Designing a minibinder for the relaxosome protein MobC

The binder covers a long, mostly helical surface of MobC, where leucines, isoleucines, methionines and tryptophans lie among polar and charged side chains. This target is a plasmid mobilization relaxosome protein from the Terrabacteria group, and the sequence may represent one domain of it.

Target sequence: MMKQIKRNMIQVRLTDKQLEEFEKVKNKLNAKNNAAALRKLIEDKKLTSESTQGNITSLIDGYNDLSNKLDALMWDSRNIANSMNQIAHSTNVARKVDPANTETWNWVLKQLQSLFPPIKKMNSMVSELKKQIKESCDGHGSSNV

The binder has 63 residues and lays two helices against this surface.

Starting binder sequence: MIKKIILKLVKKALEALEILEEVEDELEKIDPDFASEERRKERTKRLRKGVEETLKEVMEEED

Co-folded model of the target and the binder:
């Protein structure tokens, strides 16, 4: 036996900036008064929350996919750097005991020296992109709050 | 924009791996045990294949 009666009243104080934004929303909703605007927002938030929750889930899945690709790149750059370090160590040892192949040892070390800066920069760029993705997800996908 | 940066990074990783493969091939000519010891060439080829798979995934997402 339930009729929906509007028996509850809410009173709020807004900053000047909050009032400005509320008036913009009220105009977009074509609401005649503040109470009508608020009731429309509650109804639209229910419908928008369902559609927005689907869109937020899709955005979070996209961020996770990008983060996984960046994790793979980070892992790859670390393994490339590890291989470079192992080869450099072995080459330095070989250069001490096999001077007949000095030209090849020096060529190898030159190739590795040219690769270390771009690999280090790649690692830095991947770390920065992961940070930006995390900040974007936390700022836009914080529906738990 | 982030996908474009990831694509550039993947291409640079592939370039680095090509150079490592050249280095490993030249080292094998001098010391055949170098390339077979610790399976360096096999690891480098697996890394390249993994990076190529990441490249393929990034390019397919642009569709």
């Amino acid at each position: 036996m339930m009729k929906q009666i509007k028996r509850n009243m809410i009173q709020v104080r807004l900053t000047d900036k909050q009032l400005e934004e509320f008036e913009k929303v009220k105009n977009k909703l074509n609401a005649k008064n503040n109470a009508a605007a608020l009731r429309k927002l509650i109804e639209d938030k229910k419908l928008t929350s369902e559609s927005t929750q689907g869109n937020i889930t899709s955005l979070i899945d996209g961020y996770n996919d990008l983060s996984n690709k960046l994790d793979a790149l980070m892992w790859d750059s670390r393994n490339i750097a590890n291989s470079m370090n192992q080869i450099a160590h072995s080459t330095n040892v070989a250069r001490k005991v096999d001077p007949a192949n000095t030209e090849t040892w020096n060529w190898v070390l030159k190739q590795l020296q040219s690769l270390f800066p771009p690999i280090k920069k790649m690692n830095s760029m991947v770390s920065e992109l992961k940070k930006q993705i995390k900040e974007s997800c936390d700022g836009h996908g914080s529906s738990n709050v | 924009m982030i996908k474009k940066i990831i694509l550039k990074l993947v291409k640079k990783a592939l370039e680095a791996l090509e150079i490592l493969e050249e280095v490993e091939d030249e080292l094998e000519k001098i010391d055949p045990d170098f390339a077979s010891e610790e399976r360096r060439k096999e690891r480098t080829k697996r890394l390249r294949k993994g990076v190529e798979e990441t490249l393929k995934e990034v390019m397919e997402e642009e569709d």

All structures and binding outcomes here are computed, and none has been tested by experiment. Each mutant is made from the running best, initially the starting binder. Mutations are always in the binder, and residues of MobC are marked as the target's.

1. V10I, A16V, L27V and I30V all lie in helix 1. Val10 rests on target Leu73, Ala16 grazes target Leu115 and Ile119, Leu27 meets target Trp105 and Val108, and Ile30 also reaches that tryptophan. Does this mutant gain or lose predicted affinity compared with the running best?

Result: It loses predicted affinity and is dropped. Val16 packs more fully than alanine, but Val27 no longer reaches target Val108. Shortening that side chain may cost more than the other mutations supply.

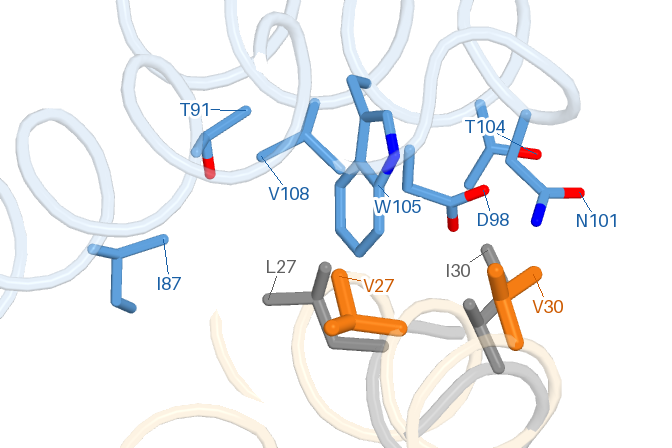
I30V and L27V near target Asn101, Thr104, Trp105 and Val108, with old side chains in gray, new ones in orange and target residues in blue. Only one of the repeated predictions is pictured each time, with dashes for its possible hydrogen bonds; only those that persist from model to model count as bonds in the text.

2. L17E replaces a leucine lying against target Ile80, while E22L and E38L replace glutamates that brush target Trp107 and Gln86, respectively. Is this mutant expected to bind less or more avidly?

Result: Less avidly, by prediction. Leu38 finds target Ile87, but Glu17 has no stable partner, and the binder shifts, taking Val10 off target Leu73 and Ala13 off target Met122. A charge at position 17 probably suits the nonpolar surface poorly.

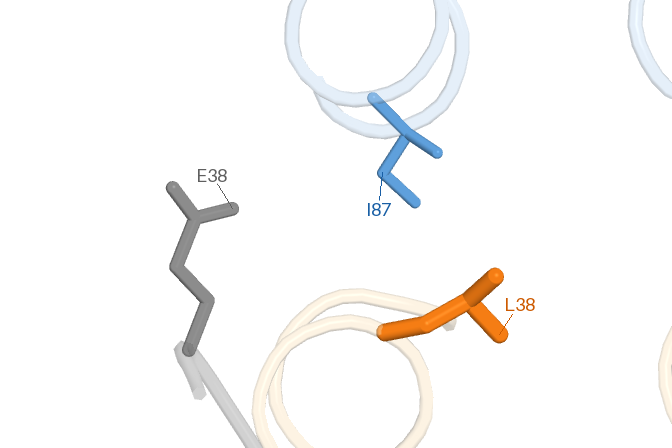
E38L beside target Ile87, with the old binder superimposed on the new pose.

3. I2V, I19L and L27F exchange nonpolar residues along helix 1. Ile2 contacts target Leu66 and Ile133, Ile19 target Leu115, and Leu27 target Trp105 and Val108. Would you keep this mutant or drop it?

Result: Drop it; predicted binding suffers greatly. The binder cannot be placed with confidence, so no contacts explain the loss. A rigid ring may fit badly at position 27, though any of the mutations could contribute.

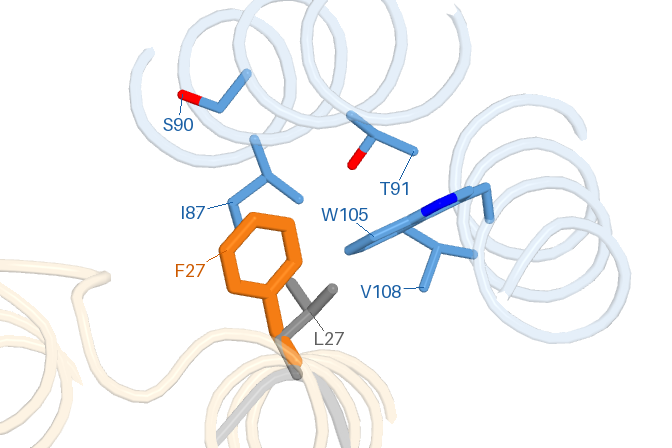
L27F near target Trp105 and Val108, with the mutant overlaid on the earlier pose.

4. In helix 1, Ile6 touches target Leu70 and Leu20 target Met84. In helix 2, Arg40 skims target Gln86, Ile87 and Ser90, and Val51 meets target Asp76. Is predicted binding preserved, improved or reduced following I6L, L20I, R40Q and V51M?

Result: Sharply reduced in the model, with no reliable bound arrangement. Isoleucine branches closer to the backbone than leucine and might disturb the fit at position 20, but that mutation is not isolated.

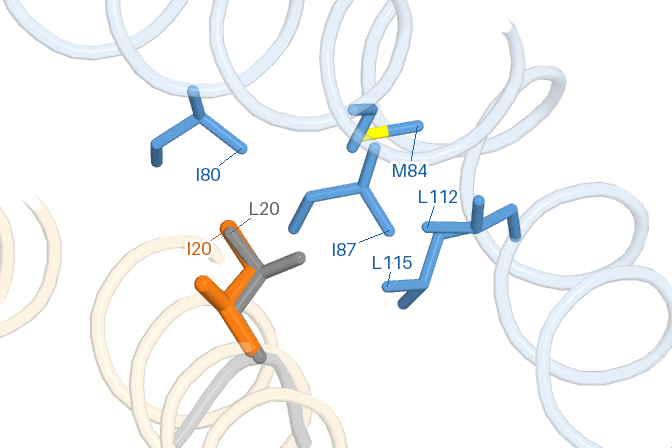
L20I among target Ile80, Met84 and Leu115, with the mutant overlaid on the earlier pose.

5. I19K and V23I alter residues lying on target Leu115 and on target Trp107, Val108 and Gln111, respectively. R40A replaces the arginine near target Gln86, and E60K changes a residue with no lasting contact. Does the mutant gain or lose predicted affinity?

Result: It loses a great deal of predicted affinity, and its placement is uncertain. One plausible cause is the charge of Lys19 at a position that faces a target leucine.

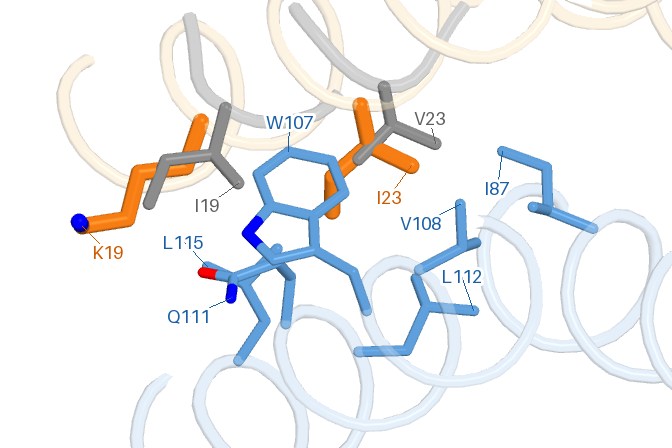
V23I and I19K with target Trp107, Val108, Gln111 and Leu115.

6. Lys3 lightly touches target Leu66, Leu20 sits on target Met84, Leu27 on target Trp105 and Val108, and Leu47 on target Trp75 and Asn79. With K3V, L20V, L27W and L47H, is the mutant expected to bind less or more avidly?

Result: Far less avidly, by prediction. No dependable complex emerges. Replacing interface leucines with a smaller, a bulkier and a more polar residue probably upsets packing, though their separate effects are unknown.

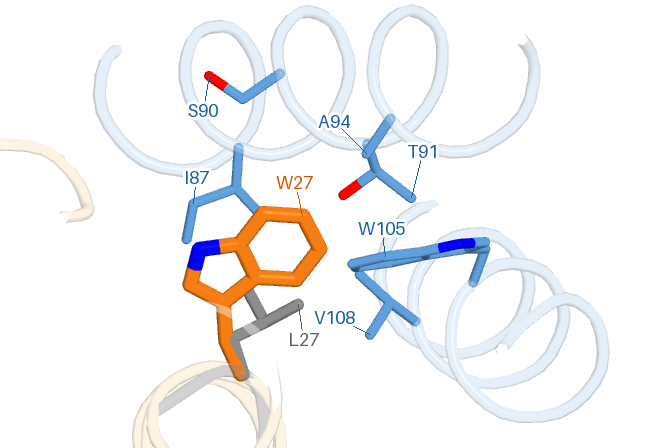
L27W near target Ile87, Trp105 and Val108, with the mutant overlaid on the earlier pose.

7. E24K and E26R reverse the charges of Glu24, which grazes target Ile87, and Glu26, which lies on target Trp107. L47A shortens the leucine against target Trp75 and Asn79. Would you keep this mutant or drop it?

Result: Drop it; modelled binding suffers badly. The binder has no convincing position on the target. Alanine may leave a gap beneath helix 2, and the charge reversals could also matter.

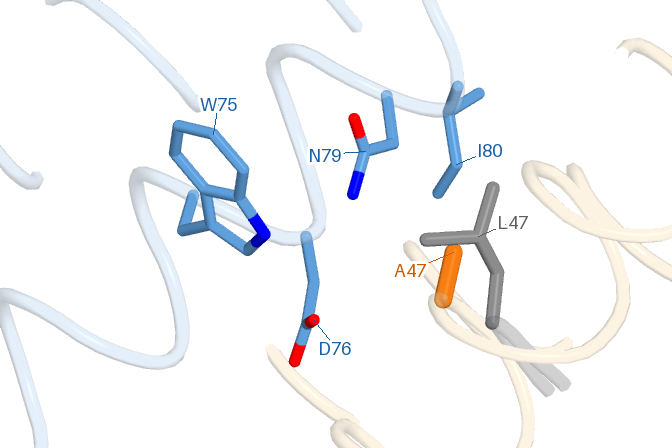
L47A with target Trp75, Asp76, Asn79 and Ile80.

8. Ile6 contacts target Leu70, Glu18 has no regular partner, and Leu47 meets target Trp75 and Asn79. Glu61, in the terminal loop, forms a salt bridge with target Lys69 but sits near the like charge of target Asp65. Is predicted binding preserved, improved or reduced following I6L, E18D, L47I and E61Y?

Result: Improved in the model, and this mutant becomes the running best. Ile47 lies against target Asn79 and Ile80, Leu6 against target Leu66, and Tyr61 against target Leu66 and Lys69. Elsewhere, Leu9 and Thr54 gain target Leu73, while Ile5 loses target Leu129. New nonpolar packing and relief of charge repulsion may together outweigh the lost salt bridge.

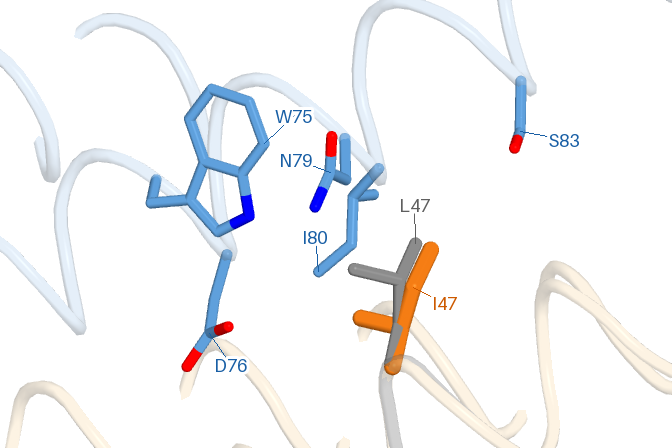
L47I with target Trp75, Asn79, Ile80 and Ser83.

9. I19Y, R40L, R43Y and V51N span both helices. Ile19 rests on target Leu115, Arg40 now lies along target Gln86 and Ile87, Arg43 hydrogen-bonds to that glutamine, and Val51 meets target Asp76. Does the mutant gain or lose predicted affinity?

Result: Predicted affinity falls steeply, leaving no trustworthy structure to inspect. Removing both arginines may deprive helix 2 of its match to a polar patch of the target.

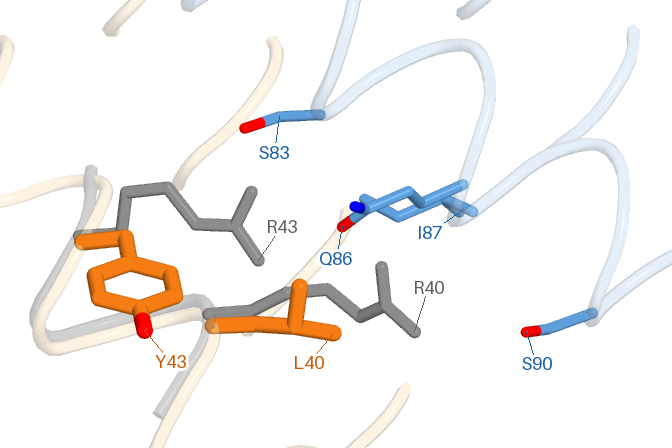
R40L and R43Y near target Ser83, Gln86, Ile87 and Ser90, with the mutant overlaid on the earlier pose.

10. Glu22 and Val23 both contact target Trp107, Arg40 meets target Gln86 and Ile87, and Ile47 meets target Asn79 and Ile80. With E22K, V23I, R40A and I47F, is the mutant expected to bind less or more avidly?

Result: Less avidly, by prediction. Ile23 adds target Leu112 and Phe47 reaches as far as target Leu73 and Met122, but Lys22 and Ala40 make only glancing contact. The binder shifts, and Leu17 leaves target Ile80. The large ring may win its contacts by displacing others.

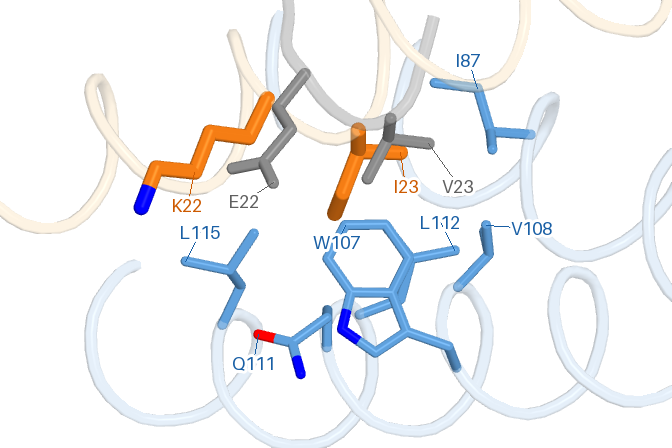
V23I and E22K with target Trp107, Val108, Gln111 and Leu112.

11. R43N, T54F and E57D all lie in helix 2. Arg43 hydrogen-bonds to target Gln86, Thr54 sits on target Leu73, and Glu57 brushes target Lys69. Would you keep this mutant or drop it?

Result: Drop it; predicted binding suffers greatly. Phe54 spreads over target Leu66, Lys69, Leu70 and Leu73, and Asp57 forms a salt bridge with that lysine, but Asn43 only grazes target Asn79. Losing the arginine's hydrogen bond, along with Ile2's contact with target Leu66, may outweigh those additions.

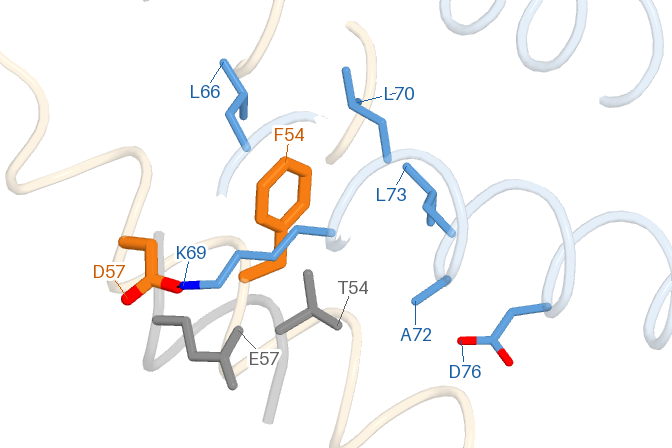
T54F and E57D with target Leu66, Lys69, Leu70 and Leu73.

12. Val10 lies on target Leu73, Glu22 lies on target Trp107, and Glu53 makes no sustained contact. Is predicted binding preserved, improved or reduced following V10I, E22Q and E53K?

Result: Improved in the model, and all three mutations are carried forward. Ile10 stays on target Leu73, Gln22 only skims target Trp107, Lys53 has no partner, and Tyr61 loses its packing against target Leu66 and Lys69. These contacts do not explain the gain, although isoleucine might fill its site better.

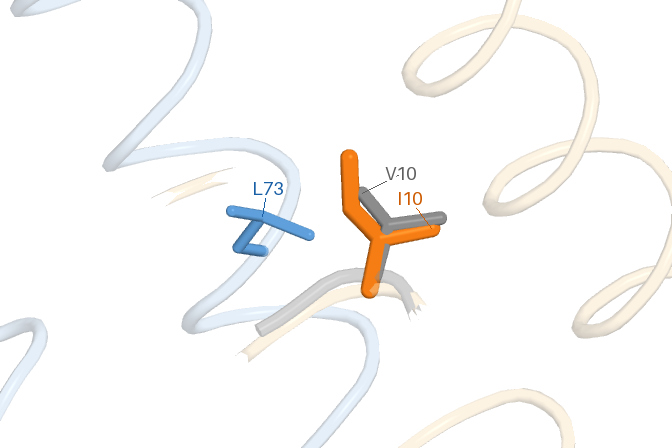
V10I beside target Leu73.

13. L6A, A13L, E24A and E26M fall in helix 1. Leu6 contacts target Leu66, Ala13 target Met122 and Glu26 target Trp107, while Glu24 just reaches target Ile87. Does the mutant gain or lose predicted affinity?

Result: It loses much predicted affinity. Leu13 adds target Ser77 and Ile80, and Met26 adds target Thr104, but Ala6 merely brushes target Leu70 and Ala24 has no stable contact. Leucine may crowd a site sized for alanine, or the lost packing at position 6 may be responsible.

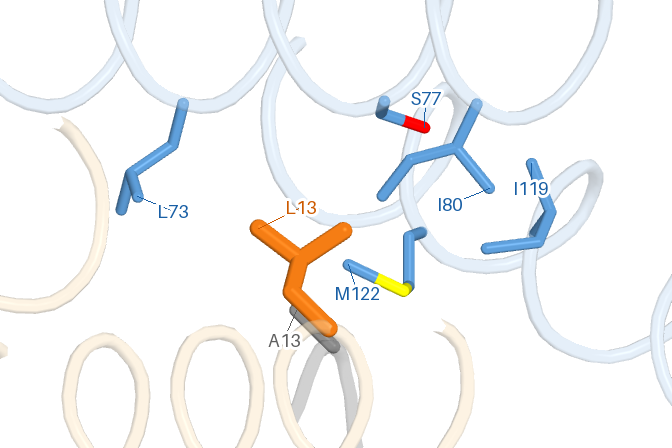
A13L among target Ser77, Ile80 and Met122.

14. Lys11 has no lasting partner, Val23 meets target Ile87, Trp107, Val108 and Gln111, Glu24 grazes target Ile87, and Phe34 rests on target Ser90. With K11D, V23I, E24L and F34K, is the mutant expected to bind less or more avidly?

Result: More avidly, by prediction, making it the running best. Leu24 settles on target Ile87 and Ile23 trades that residue for target Leu112, while Asp11 and Lys34 make no consistent contact. V23I also appears in mutants 5 and 10, which lose, so the nonpolar match at position 24 may be what helps, alone or with Ile23.

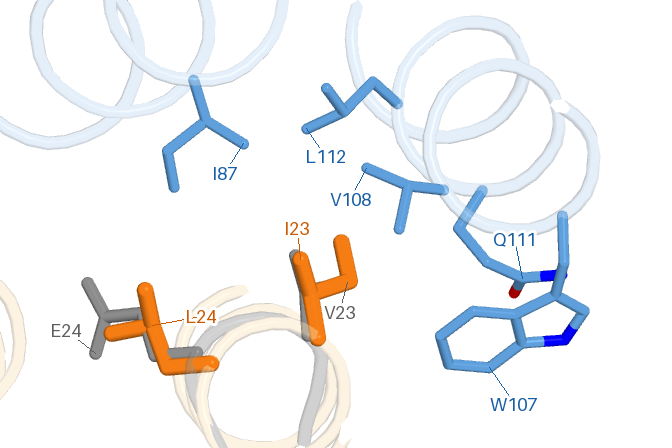
V23I and E24L with target Ile87, Trp107, Val108 and Leu112.

15. A13Y and I23W enlarge residues facing target Met122 and the patch around target Val108, respectively. L20V shortens the leucine on target Met84, and R43Q replaces the arginine engaging target Ser83 and Gln86. Would you keep this mutant or drop it?

Result: Drop it; computed binding suffers severely. No credible placement is found. Large aromatic rings in closely packed sites could hold helix 1 away from the target, though the shortened side chains may contribute too.

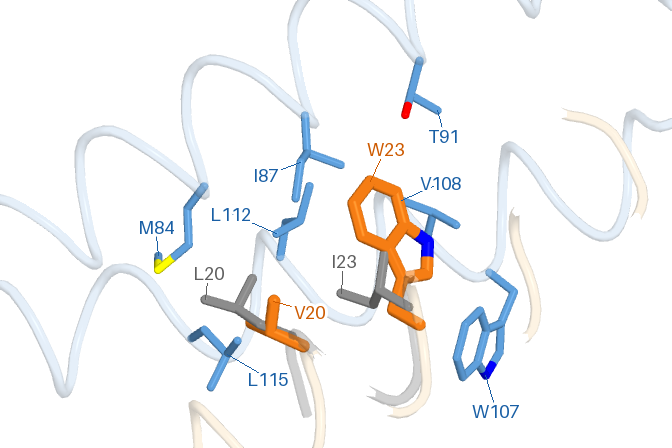
I23W and L20V near target Met84, Trp107 and Val108, with the mutant overlaid on the earlier pose.

16. Ala16 contacts target Ile119, Ile30 meets target Asn101, Thr104 and Trp105, Thr54 lies on target Leu73, and Tyr61 hydrogen-bonds to target Asp65. Is predicted binding preserved, improved or reduced following A16L, I30Q, T54W and Y61H?

Result: Greatly reduced in the model, and the complex is too uncertain to interpret. Added bulk at positions 16 and 54 is a possible cause, consistent with mutants 1 and 11.

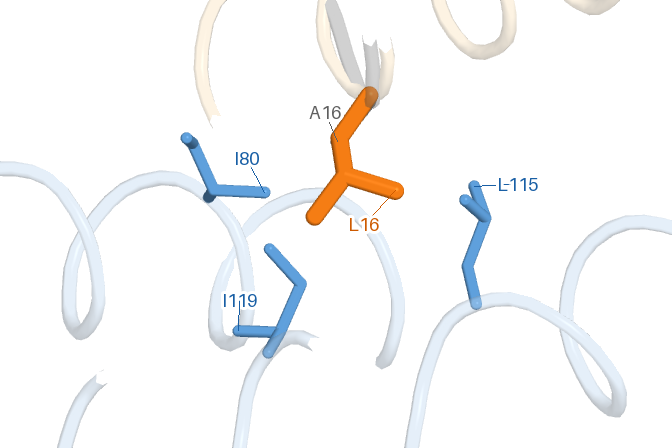
A16L near target Ile80, Leu115 and Ile119, with the mutant overlaid on the earlier pose.

17. L17I reshapes the side chain on target Ile80, Q22E restores a charge at the edge of target Trp107, and M59E changes a residue without a regular contact. Does the mutant gain or lose predicted affinity?

Result: It loses predicted affinity by a wide margin. Ile17 only brushes target Met122, and neither new glutamate has a stable partner. The binder shifts, separating Ala16 from target Ile119 and Leu27 from target Val108, and breaking Arg43's hydrogen bond to target Gln86. Since earlier running bests carry Glu22, altered branching at position 17 is the likeliest cause.

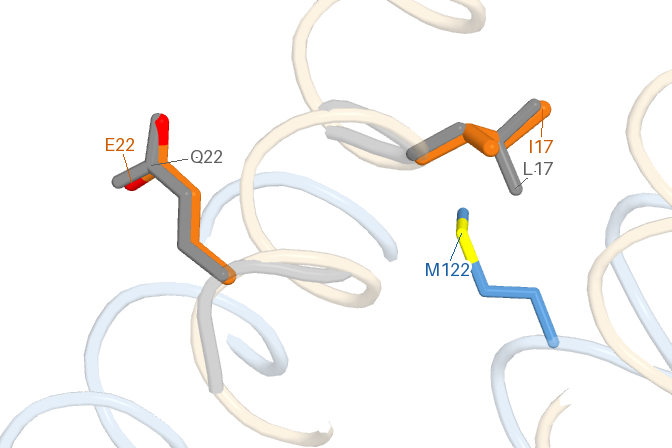
L17I and Q22E with target Met122, the old binder superimposed on the new pose.

The best design overall is mutant 14, whose predicted binding is far better than that of the starting binder and whose interface is modelled with confidence. It carries I6L, E18D, L47I and E61Y from mutant 8; V10I, E22Q and E53K from mutant 12; and its own K11D, V23I, E24L and F34K.

Final binder sequence: MIKKILLKLIDKALEALDILEQILDELEKIDPDKASEERRKERTKRIRKGVEKTLKEVMEYED

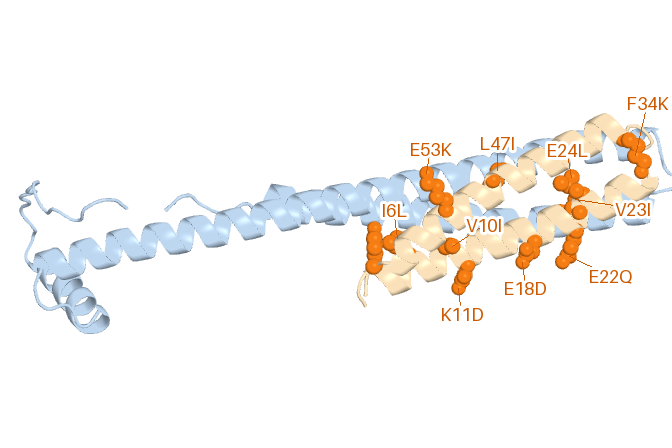
The final complex, with the target in pale blue, the binder in pale orange and side chains that differ from the start as orange spheres.

What does this target want from a binder? The predictions favor a continuous aliphatic face on helix 1, although mutations come in groups and single-position preferences remain inferences. Ile2, Leu9 and Ile10 together cover target Leu66, Leu73, Met122 and Met125. In the middle, Leu17, Ile19 and Leu20 meet target Ile80, Leu115 and Met84, respectively, with small alanines at positions 13 and 16. Farther along, Leu24 covers target Ile87, while Ile23, Leu27 and Ile30 fit around target Trp105, Trp107 and Val108.

On helix 2, the predictions favor more polar chemistry: Arg40 and Arg43 hydrogen-bond to target Ser90 and Gln86, Glu57 pairs with target Lys69, and Tyr61, just beyond the helix, hydrogen-bonds to target Asp65. Compact Ile47, Val51 and Thr54 supply the packing between them.

The predictions disfavor mutants that put charges at binder positions 17 or 19, enlarge the two alanines, replace either arginine, or bring aromatic rings to positions 23, 27, 47 or 54. Even conservative replacements of Leu17, Leu20 or Leu27 appear only in losing mutants, which suggests that side-chain shape matters more here than added contact.